# Substitutions in a nanobody against the ATP synthase epsilon chain

Our target is the ATP synthase epsilon chain from Chloroflexota: MSSTHVEIITLEKVVYSGDVESVVVPGAEGQLGILANHASLMSILSTGLIRLISEGNEVRFNVDGGFIEVNKNSVTILADSCETVE

Our starting nanobody, numbered sequentially along the chain like the target: QVQLVESGGGLVQAGGSLRLSCAASGSILKIYLMGWYRQAPGKQREVVATSSESGITLYADSVKGRFTISRDNDKNTVDLQMNNLKPEDTADYYCRAIVLLLSGEVTNYWGQGTQVTVSS

Here is the predicted structure of the unmutated complex.
């Protein structure tokens, strides 16, 4: 119930698909934090760090532009470039 | 292969209206995002408006309240209704689509552009 399904997609492939508790992205006007049942929106992504947080774990990606769509409990990130960070 | 075909540009007086249309055709499984960008001489290409498959929209601040994007997922079209046009809206307007192909590949397509000129 308190999870969000996130997909991170580049121009080649789906880089990530899974359920997480929160998503933090580098929005054009600052960081955006997305939890379950967030209001619908679309925003432009700047260069920065995507953070996916679940069960005390964090997966991170560098992104260099793109779009985020939030619709109910679904987040789609259309990244211009995206690389996993340790 | 996917093609984007644009129409609707032209010359219009300030305060007037134009409607741009873009149709995507080809081996498309899904279009994640369709939208309009513009580029004025000497400027970088900028987003004007985009629409997701679910109908969530994004507008540049400079066009909010004047432009309306609409998308038809059955026809794979996106239209931009431009009202109360201003000389600063003069630019080449480009349709963009981020597409999931039937092959499973995600790729980006641009139209050839259509020029909008707003005179005063």

Every structure and outcome here is computed, and none has been confirmed by experiment.

## T50L

If the binder is given T50L, it is predicted to bind about as well as the starting design, our baseline. T50, in CDR2, rests against target F67. Leucine keeps that contact and also reaches target M42, but the binder's L58 loses its own contact with F67. We may simply be trading one hydrophobic contact for another, and the baseline keeps T50.

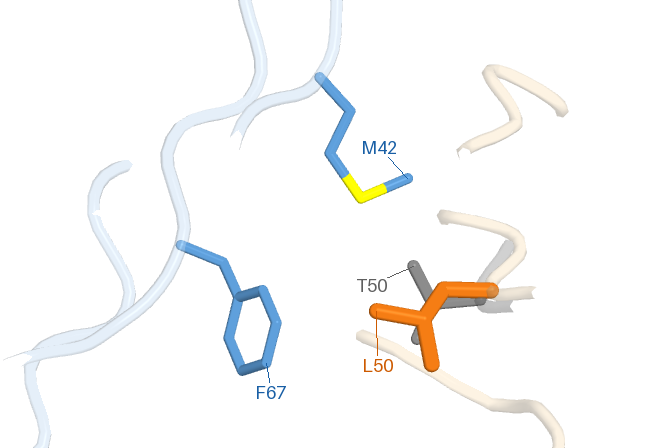
T50L beside target M42 and F67, with the old side chain in gray, the new one in orange and target residues in blue. Dashes in these pictures mark polar contacts in a single prediction; some don't hold up in repeat predictions, and the text doesn't count them.

## S54M

The interface after S54M is predicted to be far less stable. S54, in CDR2, hydrogen-bonds to target E69 and N71, whereas the methionine variant cannot be placed on the target with confidence. A long nonpolar side chain probably suits this polar spot poorly, so we keep serine.

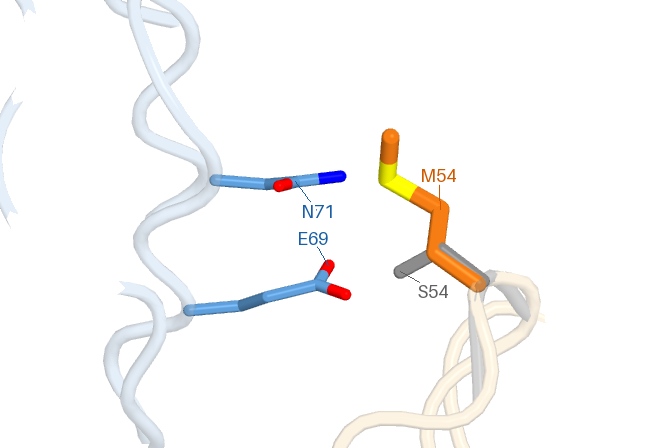
S54M with target E69 and N71.

## Y32K

Y32K is predicted to weaken binding. In CDR1, the tyrosine ring lies against target I9 and L78. Lysine only grazes I9, and the binder's V106 also loses target L11. A flexible, charged chain seems a poor replacement for a broad ring on these hydrophobic residues. Y32 stays.

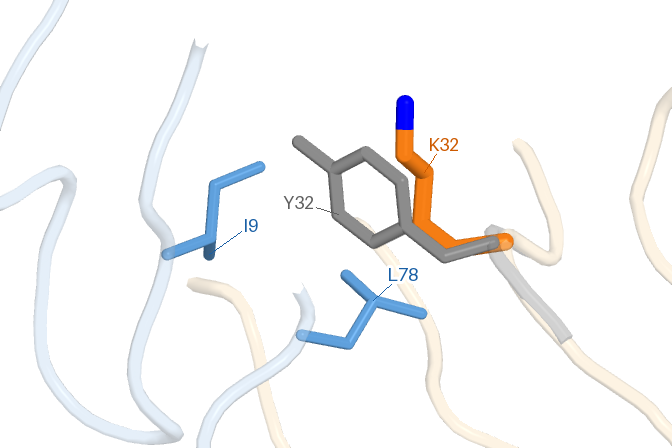
Y32K with target I9 and L78.

## T50Y, S52N and I56V

Give the binder T50Y, S52N and I56V together, and we expect it to bind far worse. In the baseline's CDR2, T50 meets target F67, S52 hydrogen-bonds to target E69, and I56 spans target S40, L41, M42, E69 and N71. The variant has no reliable pose. Two side chains grow and one shrinks, but we cannot separate their effects, and we keep none.

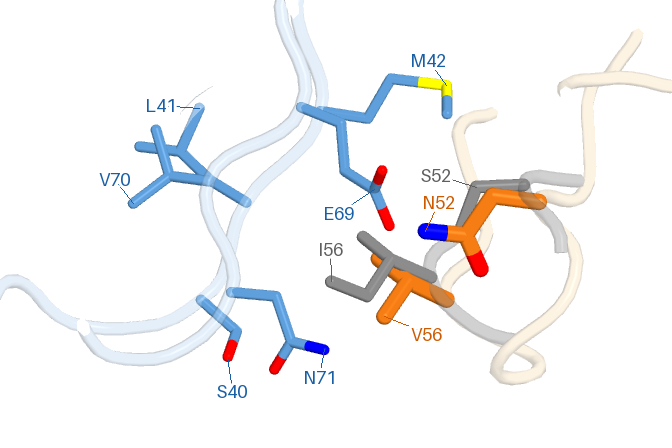
I56V and S52N laid onto the baseline's pose, with target S40, L41, M42, E69, V70 and N71.

## Y32D

With Y32D, the modelled interface is much less stable. The tyrosine's contacts with target I9 and L78 give way to a complex too uncertain to interpret. Aspartate is short and charged, so it plausibly covers little of this patch and is costly to bury there. We stay with tyrosine.

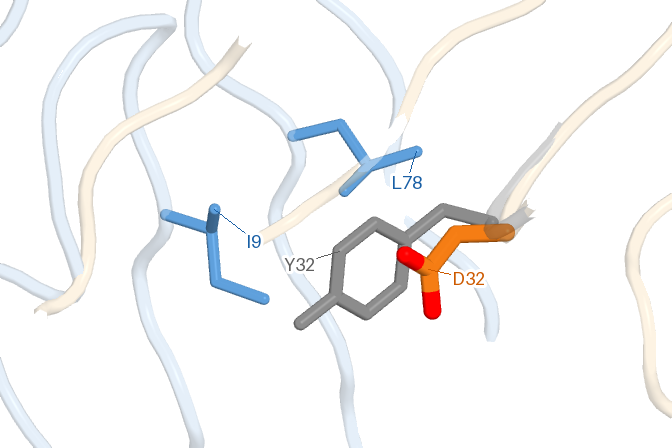
Y32D laid onto the baseline's pose, with target I9 and L78.

## S52P

S52P sharply weakens predicted binding. Serine sits against target E69 and hydrogen-bonds to it, while proline yields no trustworthy arrangement of the two chains. Proline removes the hydroxyl, adds bulk and constrains the CDR2 backbone, and any of these could matter. The baseline is unchanged.

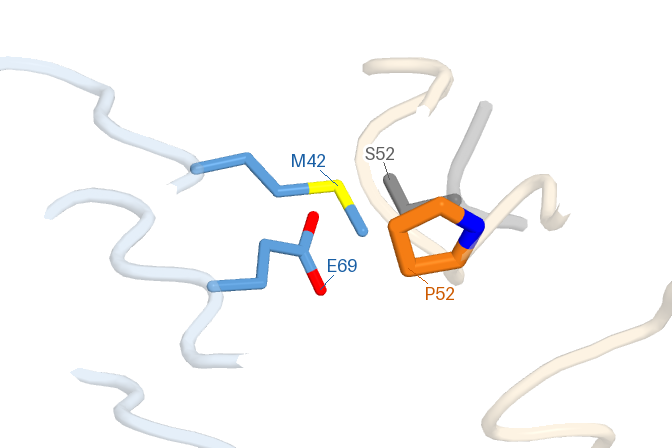
S52P with target M42 and E69.

## I56L, R96I and V106F

If the binder receives I56L, R96I and V106F, it is expected to bind much worse. Beforehand, I56 covers the target around M42 and E69. In CDR3, R96 forms a salt bridge with target D80, and V106 contacts target I9 and L11. Afterward, there is no dependable pose. We have changed two shapes and removed a charge at once, so no single substitution takes the blame, and all are dropped.

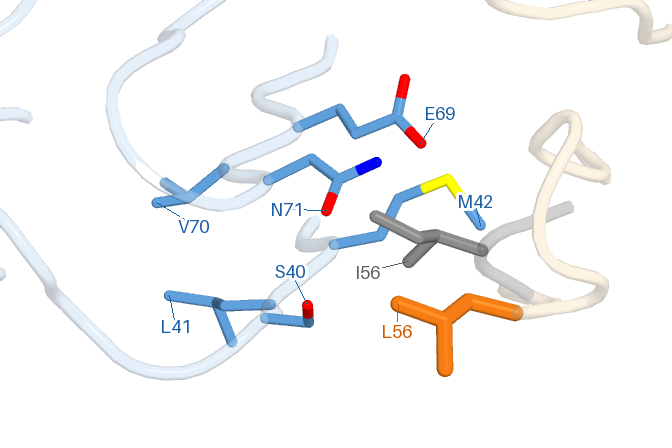
I56L with target S40, L41, M42, E69, V70 and N71.

## I98W

The interface after I98W is predicted to be more stable. Isoleucine at this CDR3 position contacts only target L78, whereas tryptophan reaches L11, L78 and A79. The binder's V106 gives up L11 but gains a backbone-to-backbone hydrogen bond with target E12. The larger ring may help by spanning more hydrophobic surface, or by repositioning the loop. This variant becomes the baseline.

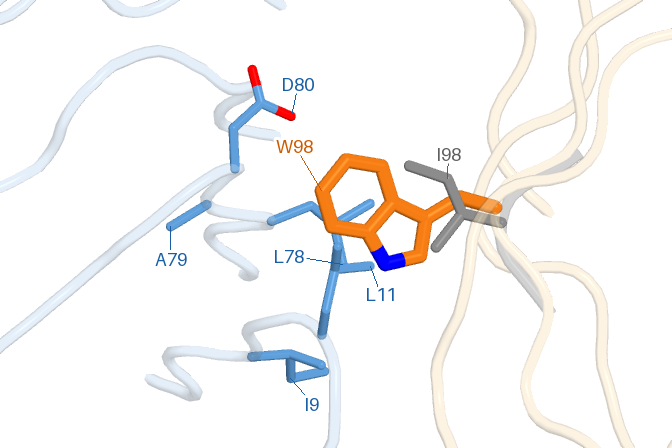
I98W with target I9, L11, L78, A79 and D80.

## S52G

S52G has little effect on predicted binding. The serine's hydrogen bond to target E69 disappears, and glycine only brushes M42 and E69. But look at its neighbors: binder E53 and S54 now bond to E69 through their backbones, replacing the earlier S54 bond. S54 also settles against target N71 as binder I56 leaves it. The rearrangement appears to compensate, and the baseline keeps serine.

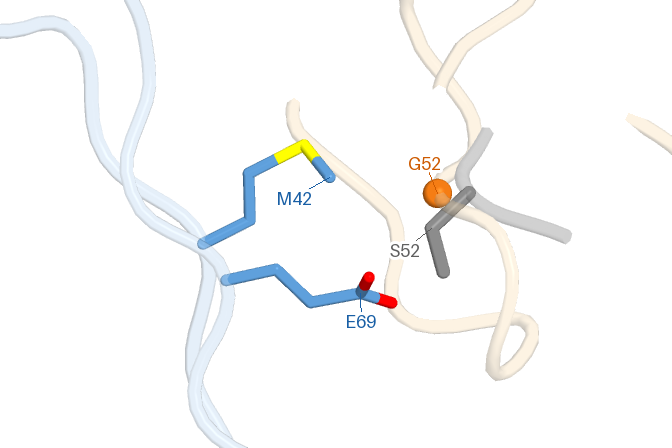
S52G with target M42 and E69.

## K30R, S52G and G55N

Given K30R, S52G and G55N, the binder is expected to bind better. In CDR1, K30 has no consistent partner, but arginine forms a salt bridge with target E7. G52 brings the same backbone bonds to target E69 that we just saw. N55 lightly touches E69, where glycine had no stable contact, and binder framework residue V47 loses target I44.

Since S52G alone changes little, the salt bridge is an attractive explanation, though this variant does not isolate it. All three substitutions enter the baseline.

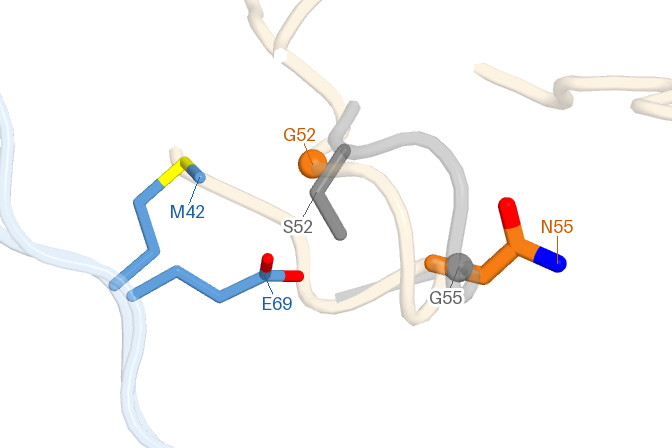
S52G and G55N with target M42 and E69.

## E53H

After E53H, the computed interface is less stable. This CDR2 position keeps its backbone hydrogen bond to target E69, while histidine adds another bond to E69 and a contact with target T76. Those additions look favorable, so the contacts do not explain the result. We keep E53.

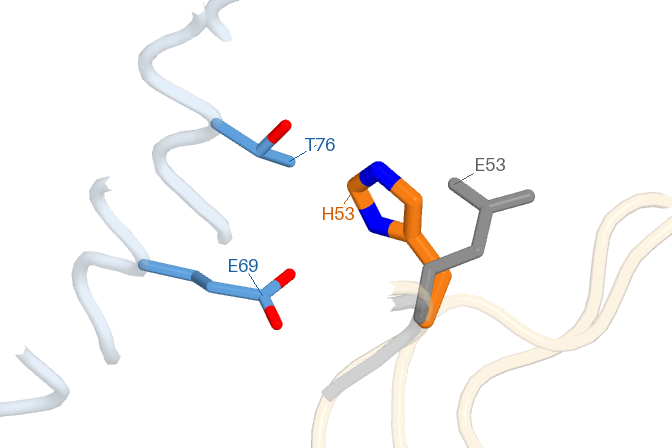
E53H with target E69 and T76.

## I56T

I56T leaves predicted binding about the same. Isoleucine contacts target S40, L41, M42 and E69, and its backbone bonds to E69. Threonine retains L41 and E69 and also hydrogen-bonds to E69, but it gives up S40 and M42, and binder S54 loses its bond to target N71. Polar contact may offset the reduced packing. The baseline retains I56.

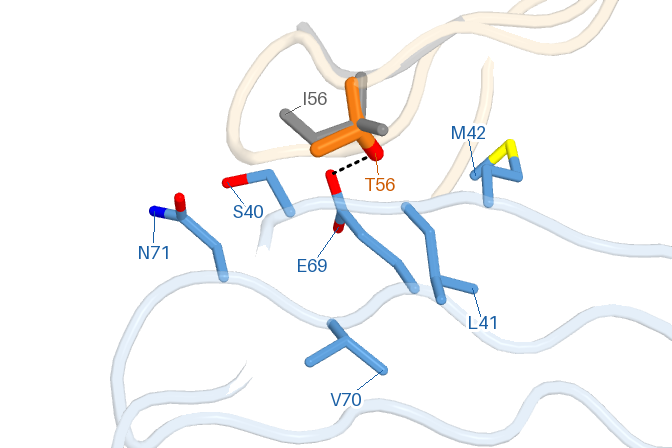
I56T with target S40, L41, M42, E69, V70 and N71.

## W98I

If we take the binder back with W98I, we expect it to bind about as well as the baseline. Tryptophan now contacts target T10, L11, L78 and A79, while isoleucine scarcely reaches L78. The lost contacts do not explain this tie. Tryptophan's earlier advantage may depend on the rest of the binder, which has since changed. W98 stays.

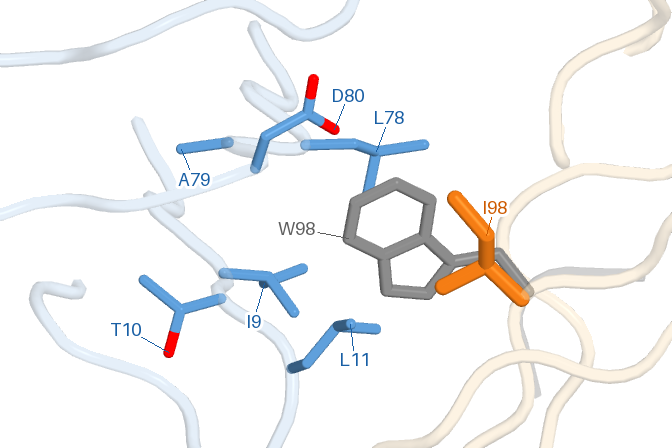
W98I with target I9, T10, L11, L78, A79 and D80.

## N108G

The interface with N108G is modelled as more stable. Asparagine at this CDR3 position lies against target L11, and glycine hardly touches it. No new contact accounts for the gain. Perhaps it helps to remove a polar group beside a leucine, or to give the loop more freedom. We carry G108 forward.

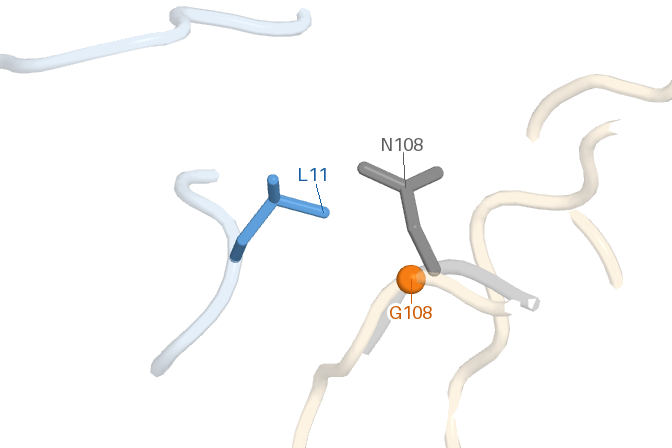
N108G with target L11.

## R96F

R96F improves predicted binding. In this baseline, R96 no longer has its salt bridge to target D80, and both arginine and phenylalanine only skim target L11. The changes lie nearby: binder W98 gains target I9 and a hydrogen bond to the backbone of target T10, while binder V106 loses its backbone bond to target E12. Phenylalanine may therefore act indirectly, by reseating CDR3. It joins the baseline.

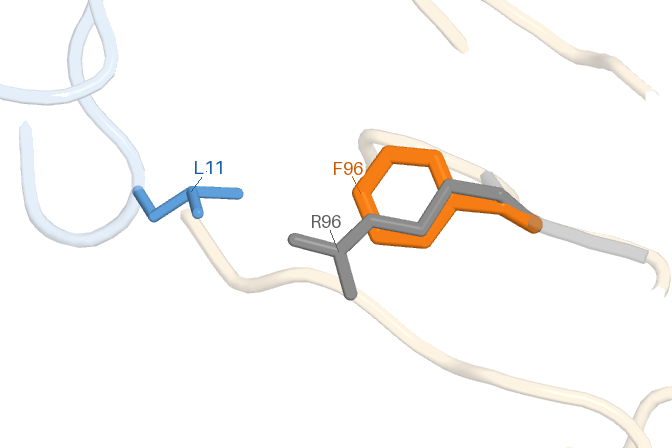
R96F with target L11.

## Y32P

Give the binder Y32P, and it is predicted to bind worse. Proline contacts target I9 and L78 just as tyrosine does, and binder V106 regains its backbone bond to target E12. The partners alone do not explain the loss, though a smaller ring may cover them less fully or alter CDR1's shape. Tyrosine remains, having fared better than lysine, aspartate and proline.

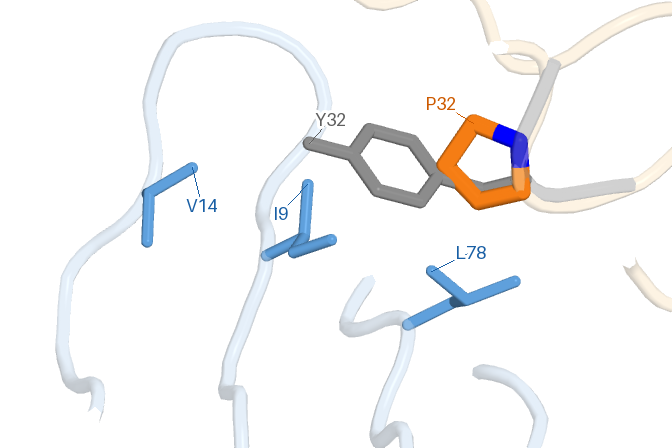
Y32P with target I9, V14 and L78.

## R30G

The interface after R30G is computed to be far less stable. The salt bridge with target E7 vanishes, and glycine makes no lasting contact. Binder W98 also loses target I9 and its bond to T10, and binder V106 loses target E12. New contacts from binder V47 to target I44 and binder F96 to target F67 do not compensate. R30 may help position the whole binder, and we keep it.

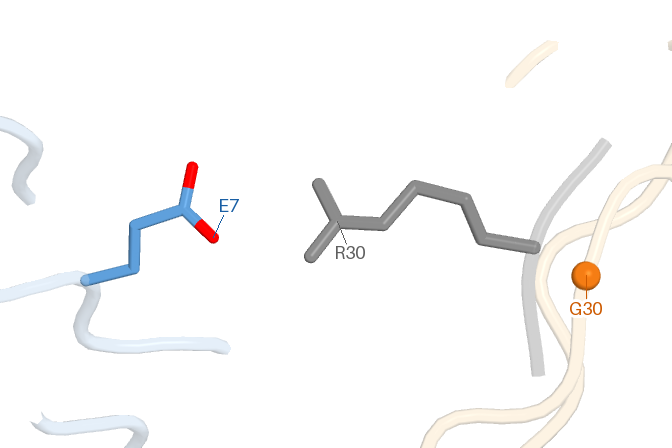
R30G with target E7.

## G52V

G52V is predicted to weaken binding greatly. Glycine makes only faint contact with target M42 and E69, and with valine the binder finds no convincing position. Serine and glycine are tolerated here while proline and valine are not, suggesting that CDR2 needs a very small residue to approach E69. G52 stays.

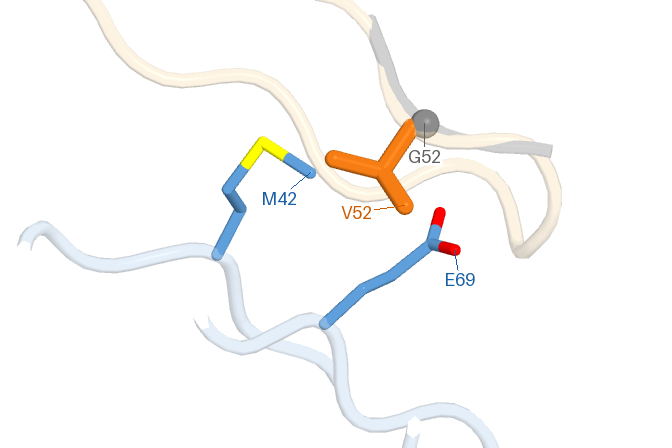
G52V laid onto the baseline's pose, with target M42 and E69.

## R30Y

If the binder is given R30Y, we expect it to bind worse. Tyrosine loses the salt bridge to target E7 and finds no regular partner. Binder E53 gains contact and a hydrogen bond with target T76, but also comes close to the like charge of target E69. Neither glycine nor a large ring replaces arginine, which points to the value of its positive charge and reach. We retain R30.

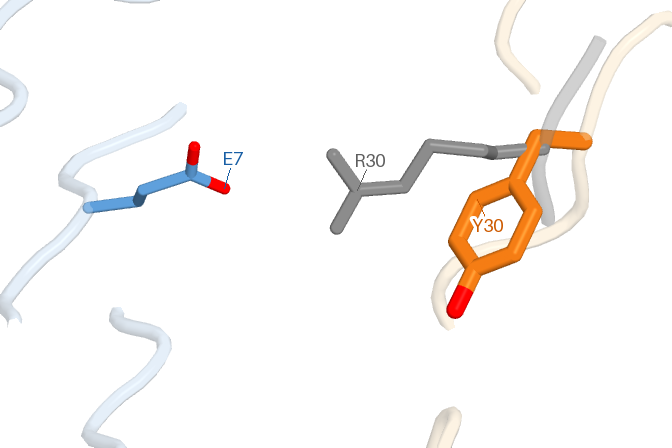
R30Y with target E7.

## What the predictions favor

Our best design carries K30R, S52G, G55N, R96F, I98W and N108G. It has a confidently modelled interface and is predicted to bind far better than the start.

Its sequence is: QVQLVESGGGLVQAGGSLRLSCAASGSILRIYLMGWYRQAPGKQREVVATSGESNITLYADSVKGRFTISRDNDKNTVDLQMNNLKPEDTADYYCFAWVLLLSGEVTGYWGQGTQVTVSS

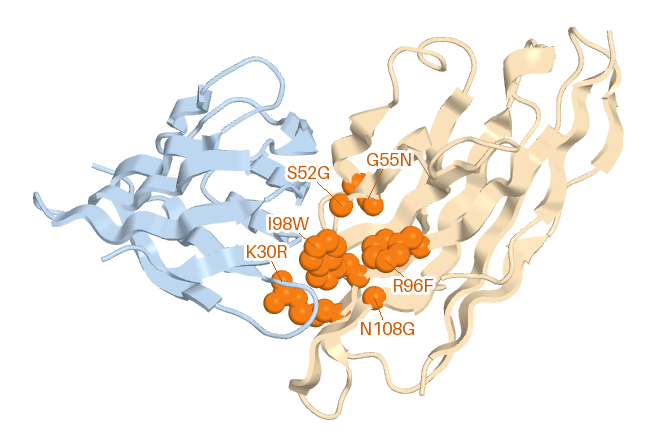
The whole final complex, with the target in pale blue, the binder in pale orange and side chains that differ from the start as orange spheres.

So what does this target want? The predictions favor hydrophobic coverage of its strands. Binder Y32 covers target I9 and L78, while L33, V47, T50 and L58 gather around target F67, with L33, I56 and L58 also meeting M42. In CDR3, W98 and V106 cover target I9 and L11, although tryptophan's advantage over isoleucine depends on context. Phenylalanine at binder position 96 and glycine at 108 are favored despite making little direct contact.

Around that surface, the predictions favor specific polar partners: arginine at binder position 30 for target E7, serine at 54 for target N71, and a CDR2 backbone that hydrogen-bonds to target E69, with room left by a very small residue at 52. Position 50 also tolerates leucine, and 56 threonine.

They argue against removing R30, putting a charge or proline at binder position 32, and introducing proline or valine at 52, histidine at 53 or methionine at 54. Extra contacts alone do not guarantee a better prediction.